An alanine near the end of a helix sat at the heart of this site, offering a binder both a small nonpolar surface and a backbone to hydrogen bond with. The target was a bacterial methylated-DNA--protein-cysteine methyltransferase, and the binder a nanobody. All structures and binding effects described here were predicted by computation, and none was measured in a lab.

Target sequence: MNSDWLAICATVEAIPRGRVASYGQVAELAGLPGRARLVGRVLSHLPPGSEVPWQRVVNARGEISLPDDAGARQRRLLEREGVSFSASGKIDMRRFGVLA

Starting nanobody: QVQLVESGGGLVQAGGSLRLSCAASGRTSSIQVYGWFRQAPGKERESVAAIYVRGGRTHYADSVKGRFTISRDNSKNTVYLQMNSLKPEDTAVYYCAAAGLLGLLTPESFDYWGQGTQVTVSS

The two are predicted to dock like this:
């Protein structure tokens, strides 16, 4: 449990400013293939003041999964980092992702 | 702060094989991904293969899939590129590279570079 938590946080911390990764990519890059739901759980339970850049994690379609105010906040954070969204609210994962 | 030294290049006939090595030294604990890039004369440096330190995920350029294999020996801080079924179009200087952040697999994303090793594939 603690080692999985640390691996996920370290992986997310390695996502550069202005880049995004999907929950599944984070799981795979953390050495936990197939554990995308665990990634979501870890990021949703980060303590207040955490420096882990949770905003840089989106779903595989390049969409923000968080509802309402939380989703709007994530979008604003990403836009401040230079990430752009299409009219349908999707991020171009070929342009802004962590893999070519 | 991180030094990369390539070896294993040389002249080989088409259809042959070579194994490149990249010895990493210095503050390697911060490295998240190693890559092999190549540059032919008059062309831009291009990604060939990458290996992620955590989890060992690999990525390959379409032009080398099924022929090249990247691997890593953690105990020796060494990254390898096994190149099989070599073609004349594989002729290039091959570079080892490393990055501390997870970006796109482009030269701009990599912080550390070796000096390169020449691979020449004759027809």
């Amino acid at each position: 449990m603690n080692s999985d938590w640390l691996a996920i946080c370290a992986t997310v911390e390695a996502i550069p400013r202005g880049r995004v990764a999907s929950y599944g990519q984070v799981a795979e890059l953390a050495g936990l293939p197939g554990r995308a739901r665990l990634v979501g759980r870890v990021l949703s339970h980060l303590p207040p003041g955490s420096e882990v850049p949770w905003q840089r994690v989106v779903n595989a379609r390049g969409e923000i999964s968080l509802p309402d105010d939380a989703g709007a906040r994530q979008r604003r954070l990403l836009e401040r980092e230079g990430v752009s969204f299409s009219a349908s609210g999707k991020i171009d994962m070929r342009r802004f992702g962590v893999l070519a | 702060q991180v030094q990369l030294v390539e070896s294993g290049g040389g002249l080989v006939q088409a259809g042959g094989s070579l194994r490149l090595s990249c010895a990493a030294s210095g503050r390697t604990s911060s490295i998240q991904v190693y890559g092999w890039f190549r540059q032919a004369p008059g062309k831009e440096r291009e990604s060939v293969a990458a290996i992620y330190v955590r989890g060992g995920r690999t990525h390959y350029a379409d032009s080398v899939k099924g022929r090249f294999t990247i691997s890593r020996d953690n105990s020796k801080n060494t990254v390898y590129l096994q190149m099989n079924s070599l073609k004349p179009e594989d002729t290039a200087v091959y570079y080892c590279a490393a990055a501390g952040l997870l970006g796109l697999l482009t030269p701009e994303s990599f912080d550390y570079w070796g000096q390169g090793t020449q691979v020449t594939v004759s027809s």

Numbering runs sequentially along each chain, with no antibody scheme, and all mutations were in the binder. At the start, its CDR3 residues L101 and L102 and CDR1 residue Q32 surrounded that alanine, the target's A14. From CDR2, Y52 lay against target L29 and L99, and R57 formed a salt bridge with target E28. Each round mutated the baseline, meaning the best design so far, and was compared with it.

## Round 1

L102F, in CDR3, was expected to hurt binding. The leucine had rested on target A14 and shared a backbone hydrogen bond with it. Phenylalanine kept the position hydrophobic, but the variant could not be placed reliably, so the cause stayed unclear. The starting design remained the baseline.

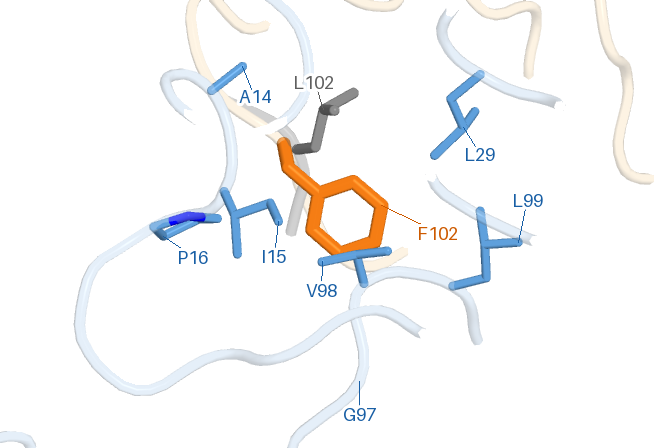
L102F overlaid on the earlier pose near target A14, L29 and V98, with the old side chain gray, the new one orange and target residues blue. The close-ups each come from a single predicted structure, whose polar contacts are dashed; only those that persist from model to model count as bonds in the text.

## Round 2

The CDR3 pair L101Y and L105M was predicted to hurt. L101 had covered target A14 and P16, while L105 only grazed target A100. Tyrosine's polar-tipped ring may have suited that nonpolar patch less well, but no dependable pose emerged, and both mutations were dropped.

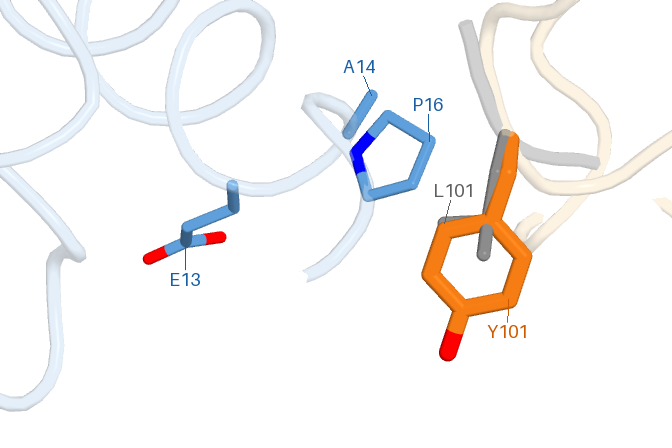
L101Y beside target E13, A14 and P16.

## Round 3

G55M, L101T and G103R together were expected to hurt. Both glycines had skimmed the target, G55 near its L29 and G103 near its P16, V98 and L99. Long side chains there might have crowded the interface, while threonine offered target A14 less hydrophobic surface than leucine. The binding mode was uncertain, and nothing was kept.

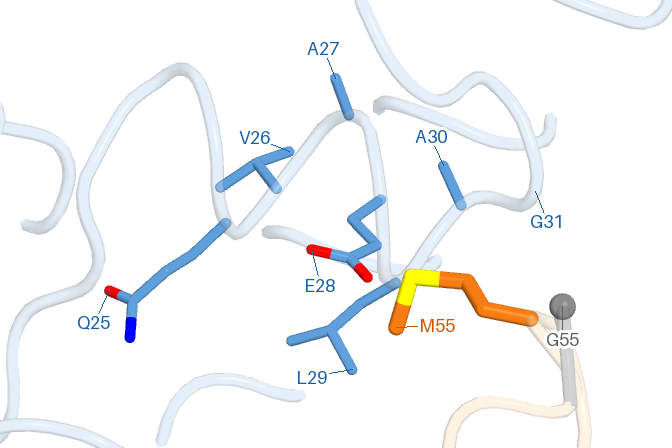
G55M overlaid on the earlier pose, near target E28, L29 and G31.

## Round 4

For Y52F, R57S and L101R, the prediction was that binding would suffer. Serine could not reproduce R57's salt bridge with target E28, and arginine brought a charge to where L101 had met target A14 and P16. Y52 also lost its hydroxyl. Without a trustworthy pose these costs remained inferences, and the baseline stood.

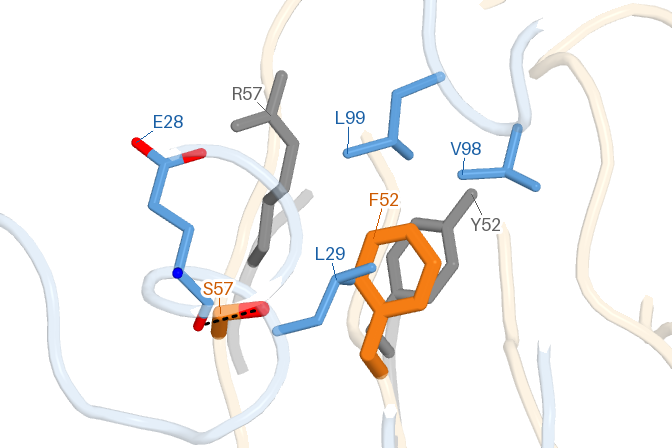
Y52F and R57S with target E28, L29 and L99.

## Round 5

Combining L101F, L102I and L105I was expected to hurt. All three CDR3 positions stayed hydrophobic but changed shape, including the two leucines lying on target A14. Hydrophobicity alone was apparently not enough, although the unresolved pose could not show which swap mattered. The set was discarded.

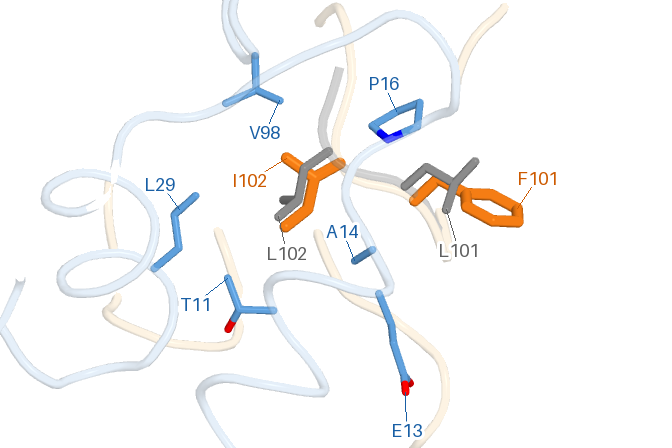
L102I and L101F near target T11, A14, P16 and L29.

## Round 6

Y52R with L102F was also predicted to hurt, and was set aside. Arginine replaced a ring that had lain against target L29 and L99, an unpromising place for a charge. No reliable pose was found, and since L102F had already fared poorly alone, the arginine could not be singled out.

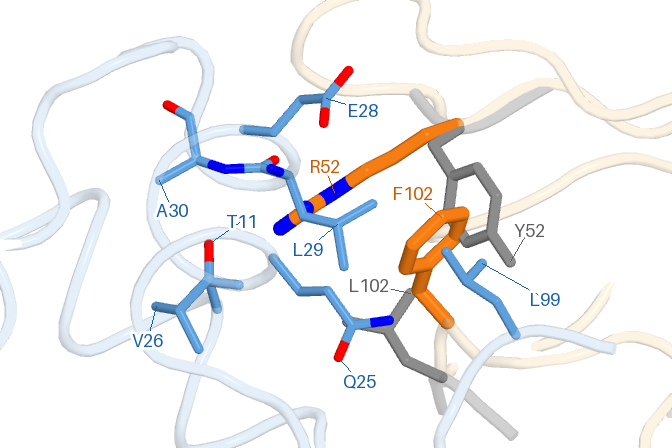
L102F and Y52R overlaid on the earlier pose, near target T11, E28, L29 and L99.

## Round 7

Y52V, R54T and L102M were expected to hurt binding. The two CDR2 mutations shortened side chains that had reached target L29 and L99 (from Y52) and target A7 and A30 (from R54), while methionine added flexibility over target A14. Lost coverage was plausible, but the pose was too doubtful to confirm it. The baseline was unchanged.

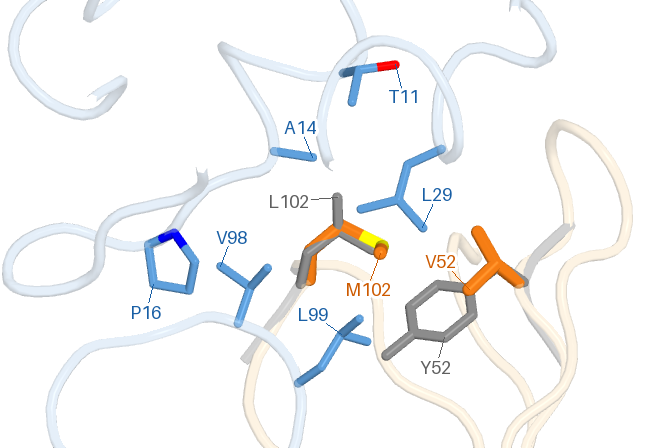
L102M and Y52V overlaid on the earlier pose, near target A14, L29 and L99.

## Round 8

L102W, G103M and L104Y, consecutive in CDR3, were predicted to hurt. This stretch had run from target A14 to target R19 and L99, which L104 contacted. Enlarging all three residues may have overfilled the space or bent the loop. The variant found no convincing placement and went no further.

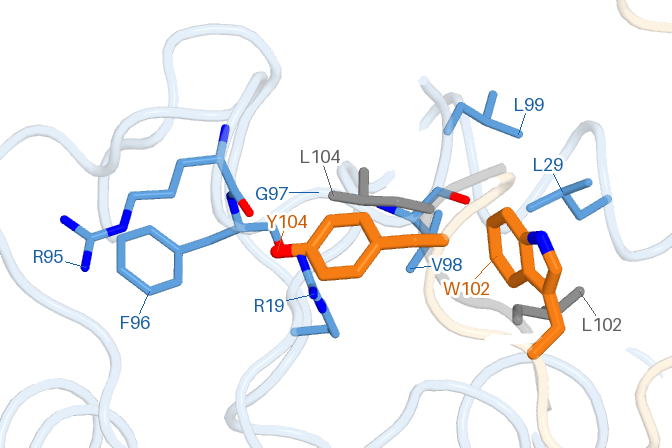
L104Y and L102W overlaid on the earlier pose, near target R19, V98 and L99.

## Round 9

With Q32W, Y52F and R57F, the expected effect was to hurt binding. Tryptophan added bulk where Q32 had touched target A14, and the phenylalanines removed Y52's hydroxyl and the charge that paired R57 with target E28. The new rings had no dependable contacts to show in return, and none was kept.

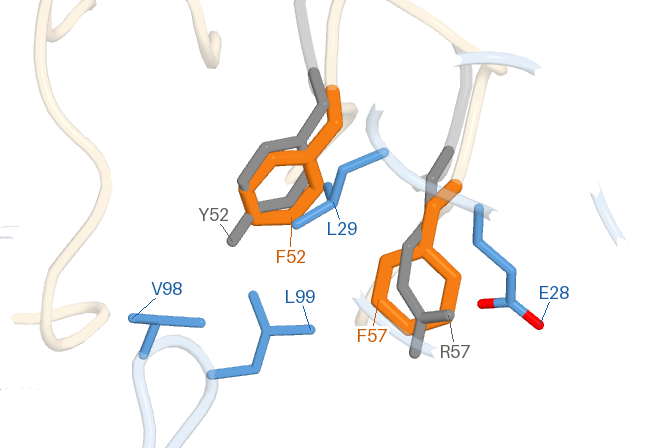
R57F and Y52F with target E28, L29 and L99.

## Round 10

G55S with L102F was expected to help greatly, and the pair became the baseline. F102 retained the backbone hydrogen bond and side-chain contact with target A14, and also reached target T11, L29 and V98. S55 settled against target L29, which glycine had only brushed. The binder's L104 lost its hold on target R19.

The ring appeared to bridge the target's helices and its loop at V98. Yet L102F alone had been predicted to hurt, so the gain needed the serine, perhaps because it steadied CDR2. G55S was never tested alone.

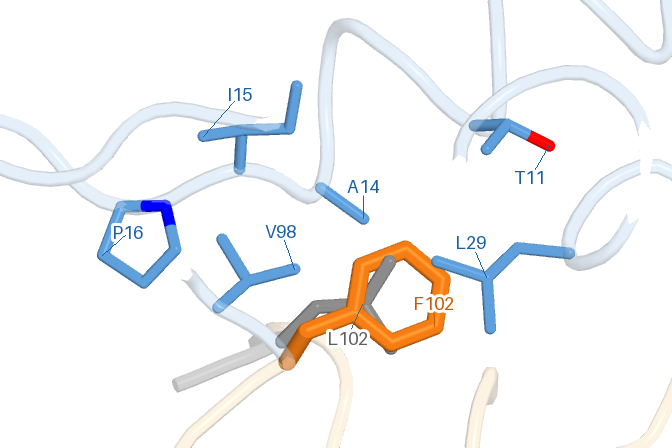
L102F among target T11, A14, P16, L29 and V98.

## Round 11

R54T, R57H and F102W were predicted to hurt badly. Histidine, shorter and mostly neutral, was a poor substitute for R57 opposite target E28. Threonine had less reach toward target A7 and A30, and tryptophan may have outgrown the space F102 filled. No pose was reliable enough to separate these effects, and all three were dropped.

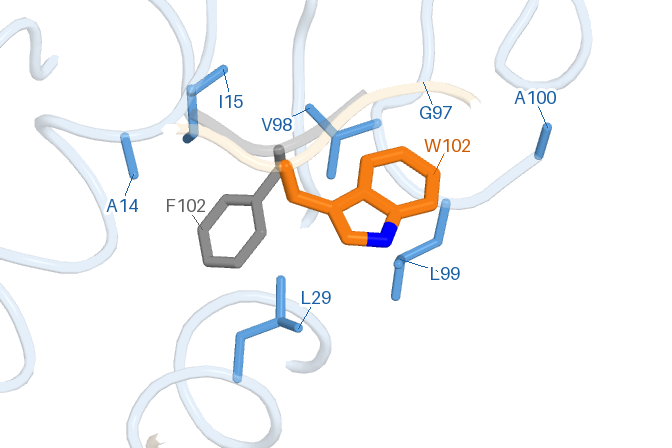
F102W overlaid on the earlier pose, near target A14, L29 and V98.

## Round 12

The CDR2 mutations Y52I and R54Y were expected to hurt considerably. Y52 gave up its ring against target L29 and L99, while a ring replaced R54 over target A7 and A30. The variant's placement was uncertain, so neither mutation could be blamed individually. The baseline held.

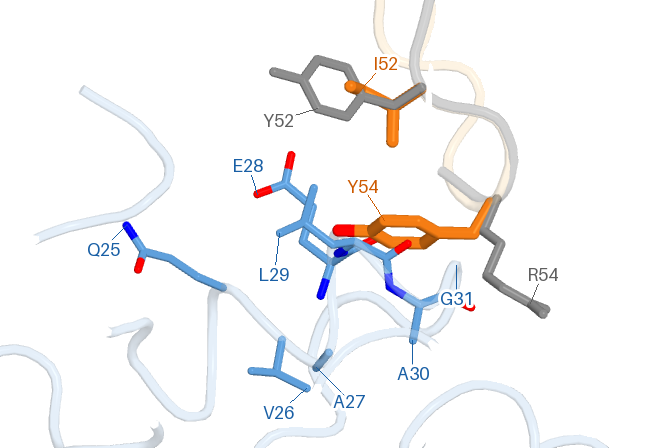
R54Y and Y52I overlaid on the earlier pose, near target E28, L29 and A30.

## Round 13

On its own, L104I was predicted to hurt. The leucine had only grazed target R19, but isoleucine made no consistent target contact, and over in CDR2, S55 lost its contact with target L29. Branching nearer the backbone may have shifted CDR3 and with it the binder's seating. Leucine stayed.

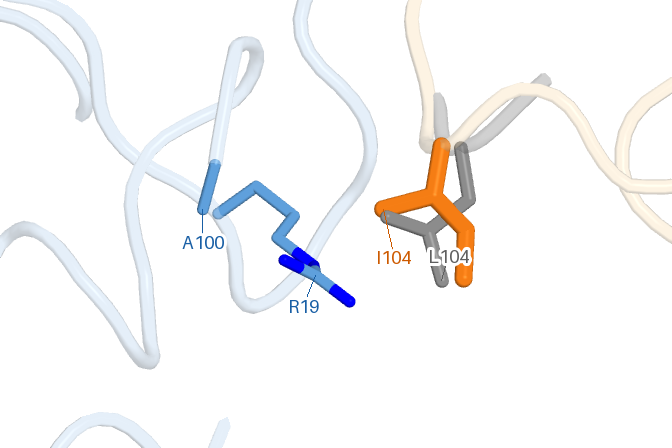
L104I with target R19 and A100.

## Round 14

The single CDR3 mutation G100Y was expected to hurt severely. Glycine had made only glancing contact with target A14, and the variant had no dependable pose. A large ring here may have disturbed the loop that presents L101 and F102, though the contacts could not establish that. It was not kept.

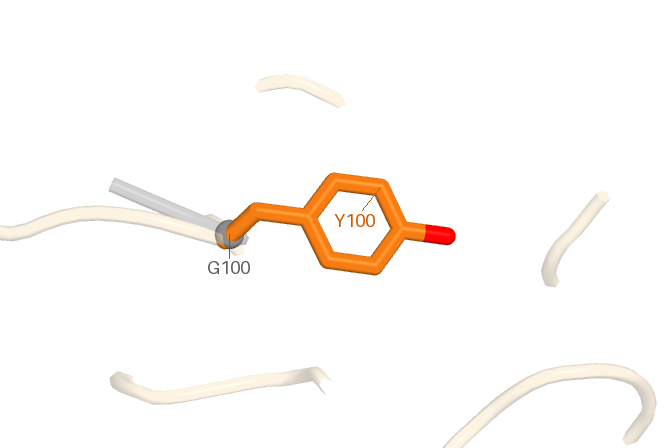
G100Y overlaid on the earlier pose, with no target residue close enough to draw.

## Round 15

R54F, L101M and F102V were together predicted to hurt a great deal. Valine was probably too short to span target T11, A14, L29 and V98 as F102 had. The other mutations altered the side chains facing target A7, A30 and A14, and an unsettled pose left their share unknown. The baseline remained.

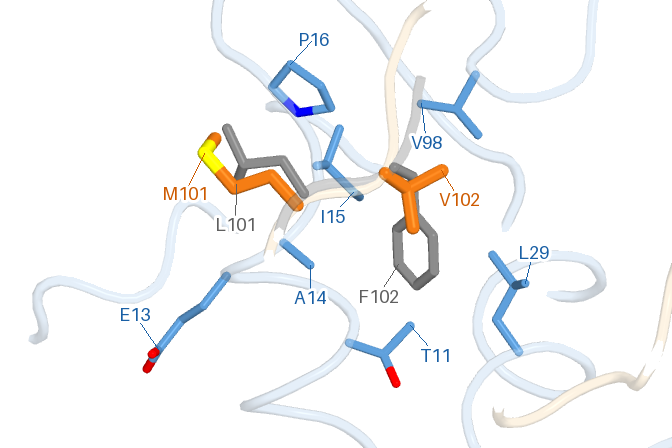
F102V and L101M near target T11, A14, L29 and V98.

## Round 16

S109D, in CDR3, was expected to help, and it entered the baseline. Neither serine nor aspartate touched the target consistently, so the effect was presumably indirect. Elsewhere, Y52 traded its side-chain packing with target L99 for a hydrogen bond to that residue's backbone. The binder's H59 came to rest on L99 and hydrogen bonded to the backbone of target A100, while S55 drew away from target L29. The contacts did not reveal how aspartate brought this about.

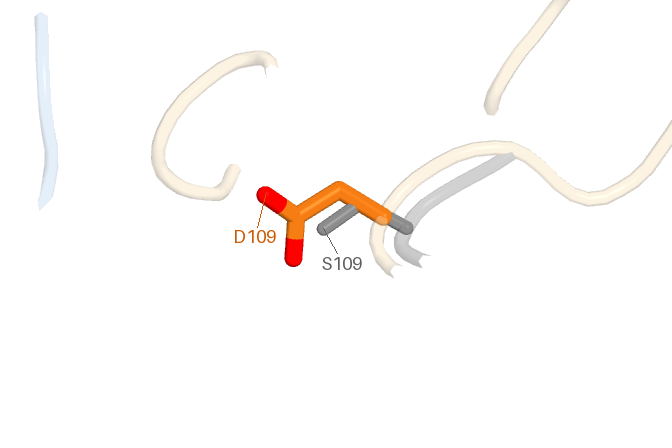
S109D, with no target residue close enough to draw.

## Round 17

S55T, G100H and F102Y were predicted to hurt substantially. Tyrosine added a hydroxyl to the ring sitting in a largely nonpolar patch around target A14, L29 and V98. Histidine put another ring at binder position 100, and threonine added a methyl near target L29. Any of these might explain the uncertain placement, and none was carried forward.

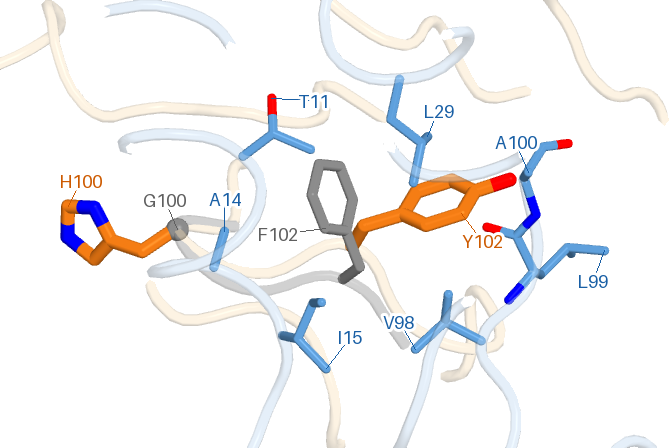
F102Y and G100H overlaid on the earlier pose, near target T11, A14, L29 and V98.

## Round 18

A large loss was expected from R54I, S55Y and F102I. Isoleucine lacked F102's broad face for covering target T11, A14, L29 and V98. Tyrosine greatly enlarged S55 beside target L29, and R54 was shortened over target A7 and A30. With no credible pose the harm could not be apportioned, and the baseline stood.

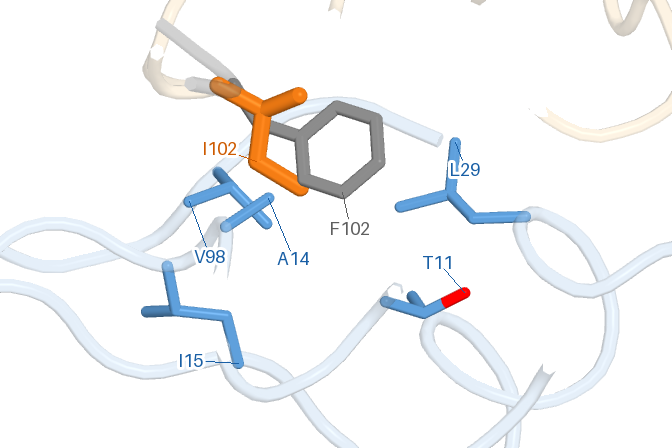
F102I among target T11, A14, L29 and V98.

## Round 19

Q32P, R54Y and G100S were expected to help, and all three were kept. Y54 preserved the contacts with target A7 and A30 and added target A10, plausibly because a flat ring suits a surface of alanines. P32 still lay against target A14, and S100 lightly touched target E13 and A14.

Elsewhere, S55 regained target L29, F102 reached target A100 and L104 met target L99, while the Y52 and H59 interactions gained in round 16 disappeared. No mutation could take sole credit, and R54Y had been predicted to hurt when paired with Y52I.

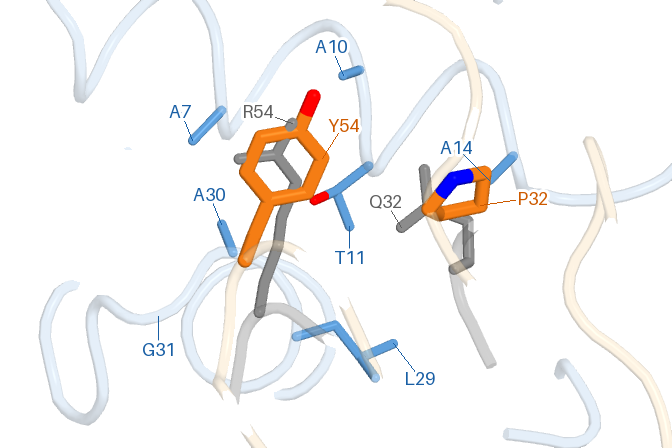
R54Y and Q32P near target A7, A10, A14 and A30.

## The resulting design

The best design overall carried Q32P, R54Y, G55S, G100S, L102F and S109D. It was predicted to bind far better than the start, with a confidently modelled interface.

Final nanobody: QVQLVESGGGLVQAGGSLRLSCAASGRTSSIPVYGWFRQAPGKERESVAAIYVYSGRTHYADSVKGRFTISRDNSKNTVYLQMNSLKPEDTAVYYCAAASLFGLLTPEDFDYWGQGTQVTVSS

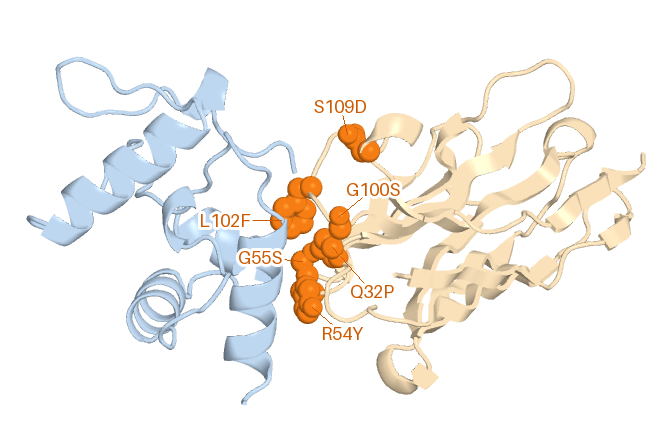
The whole final complex, with the target pale blue, the binder pale orange and side chains that differ from the start shown as orange spheres.

## What the target wants

The predictions favored covering the target's nonpolar patch with well-matched shapes. The centerpiece was binder F102, spanning target T11, A14, L29, V98 and A100, but it paid off only alongside a small serine at binder position 55. Binder L101 and P32 added hydrophobic cover over target A14, and backbone hydrogen bonds joined F102 to A14 and binder G103 to target L99.

In CDR2, the favored residues were Y52 against target L29, Y54 over the target's alanines and positively charged R57 opposite target E28. Away from the interface, binder D109 was predicted to help.

The clearest things to avoid, each tested alone, were tyrosine at binder position 100, where small glycine and serine were tolerated, and isoleucine in place of binder L104. Every variant that replaced binder Y52, R57, L101 or G103, or exchanged F102 for another residue, was also expected to hurt, though those mutations always came in combinations.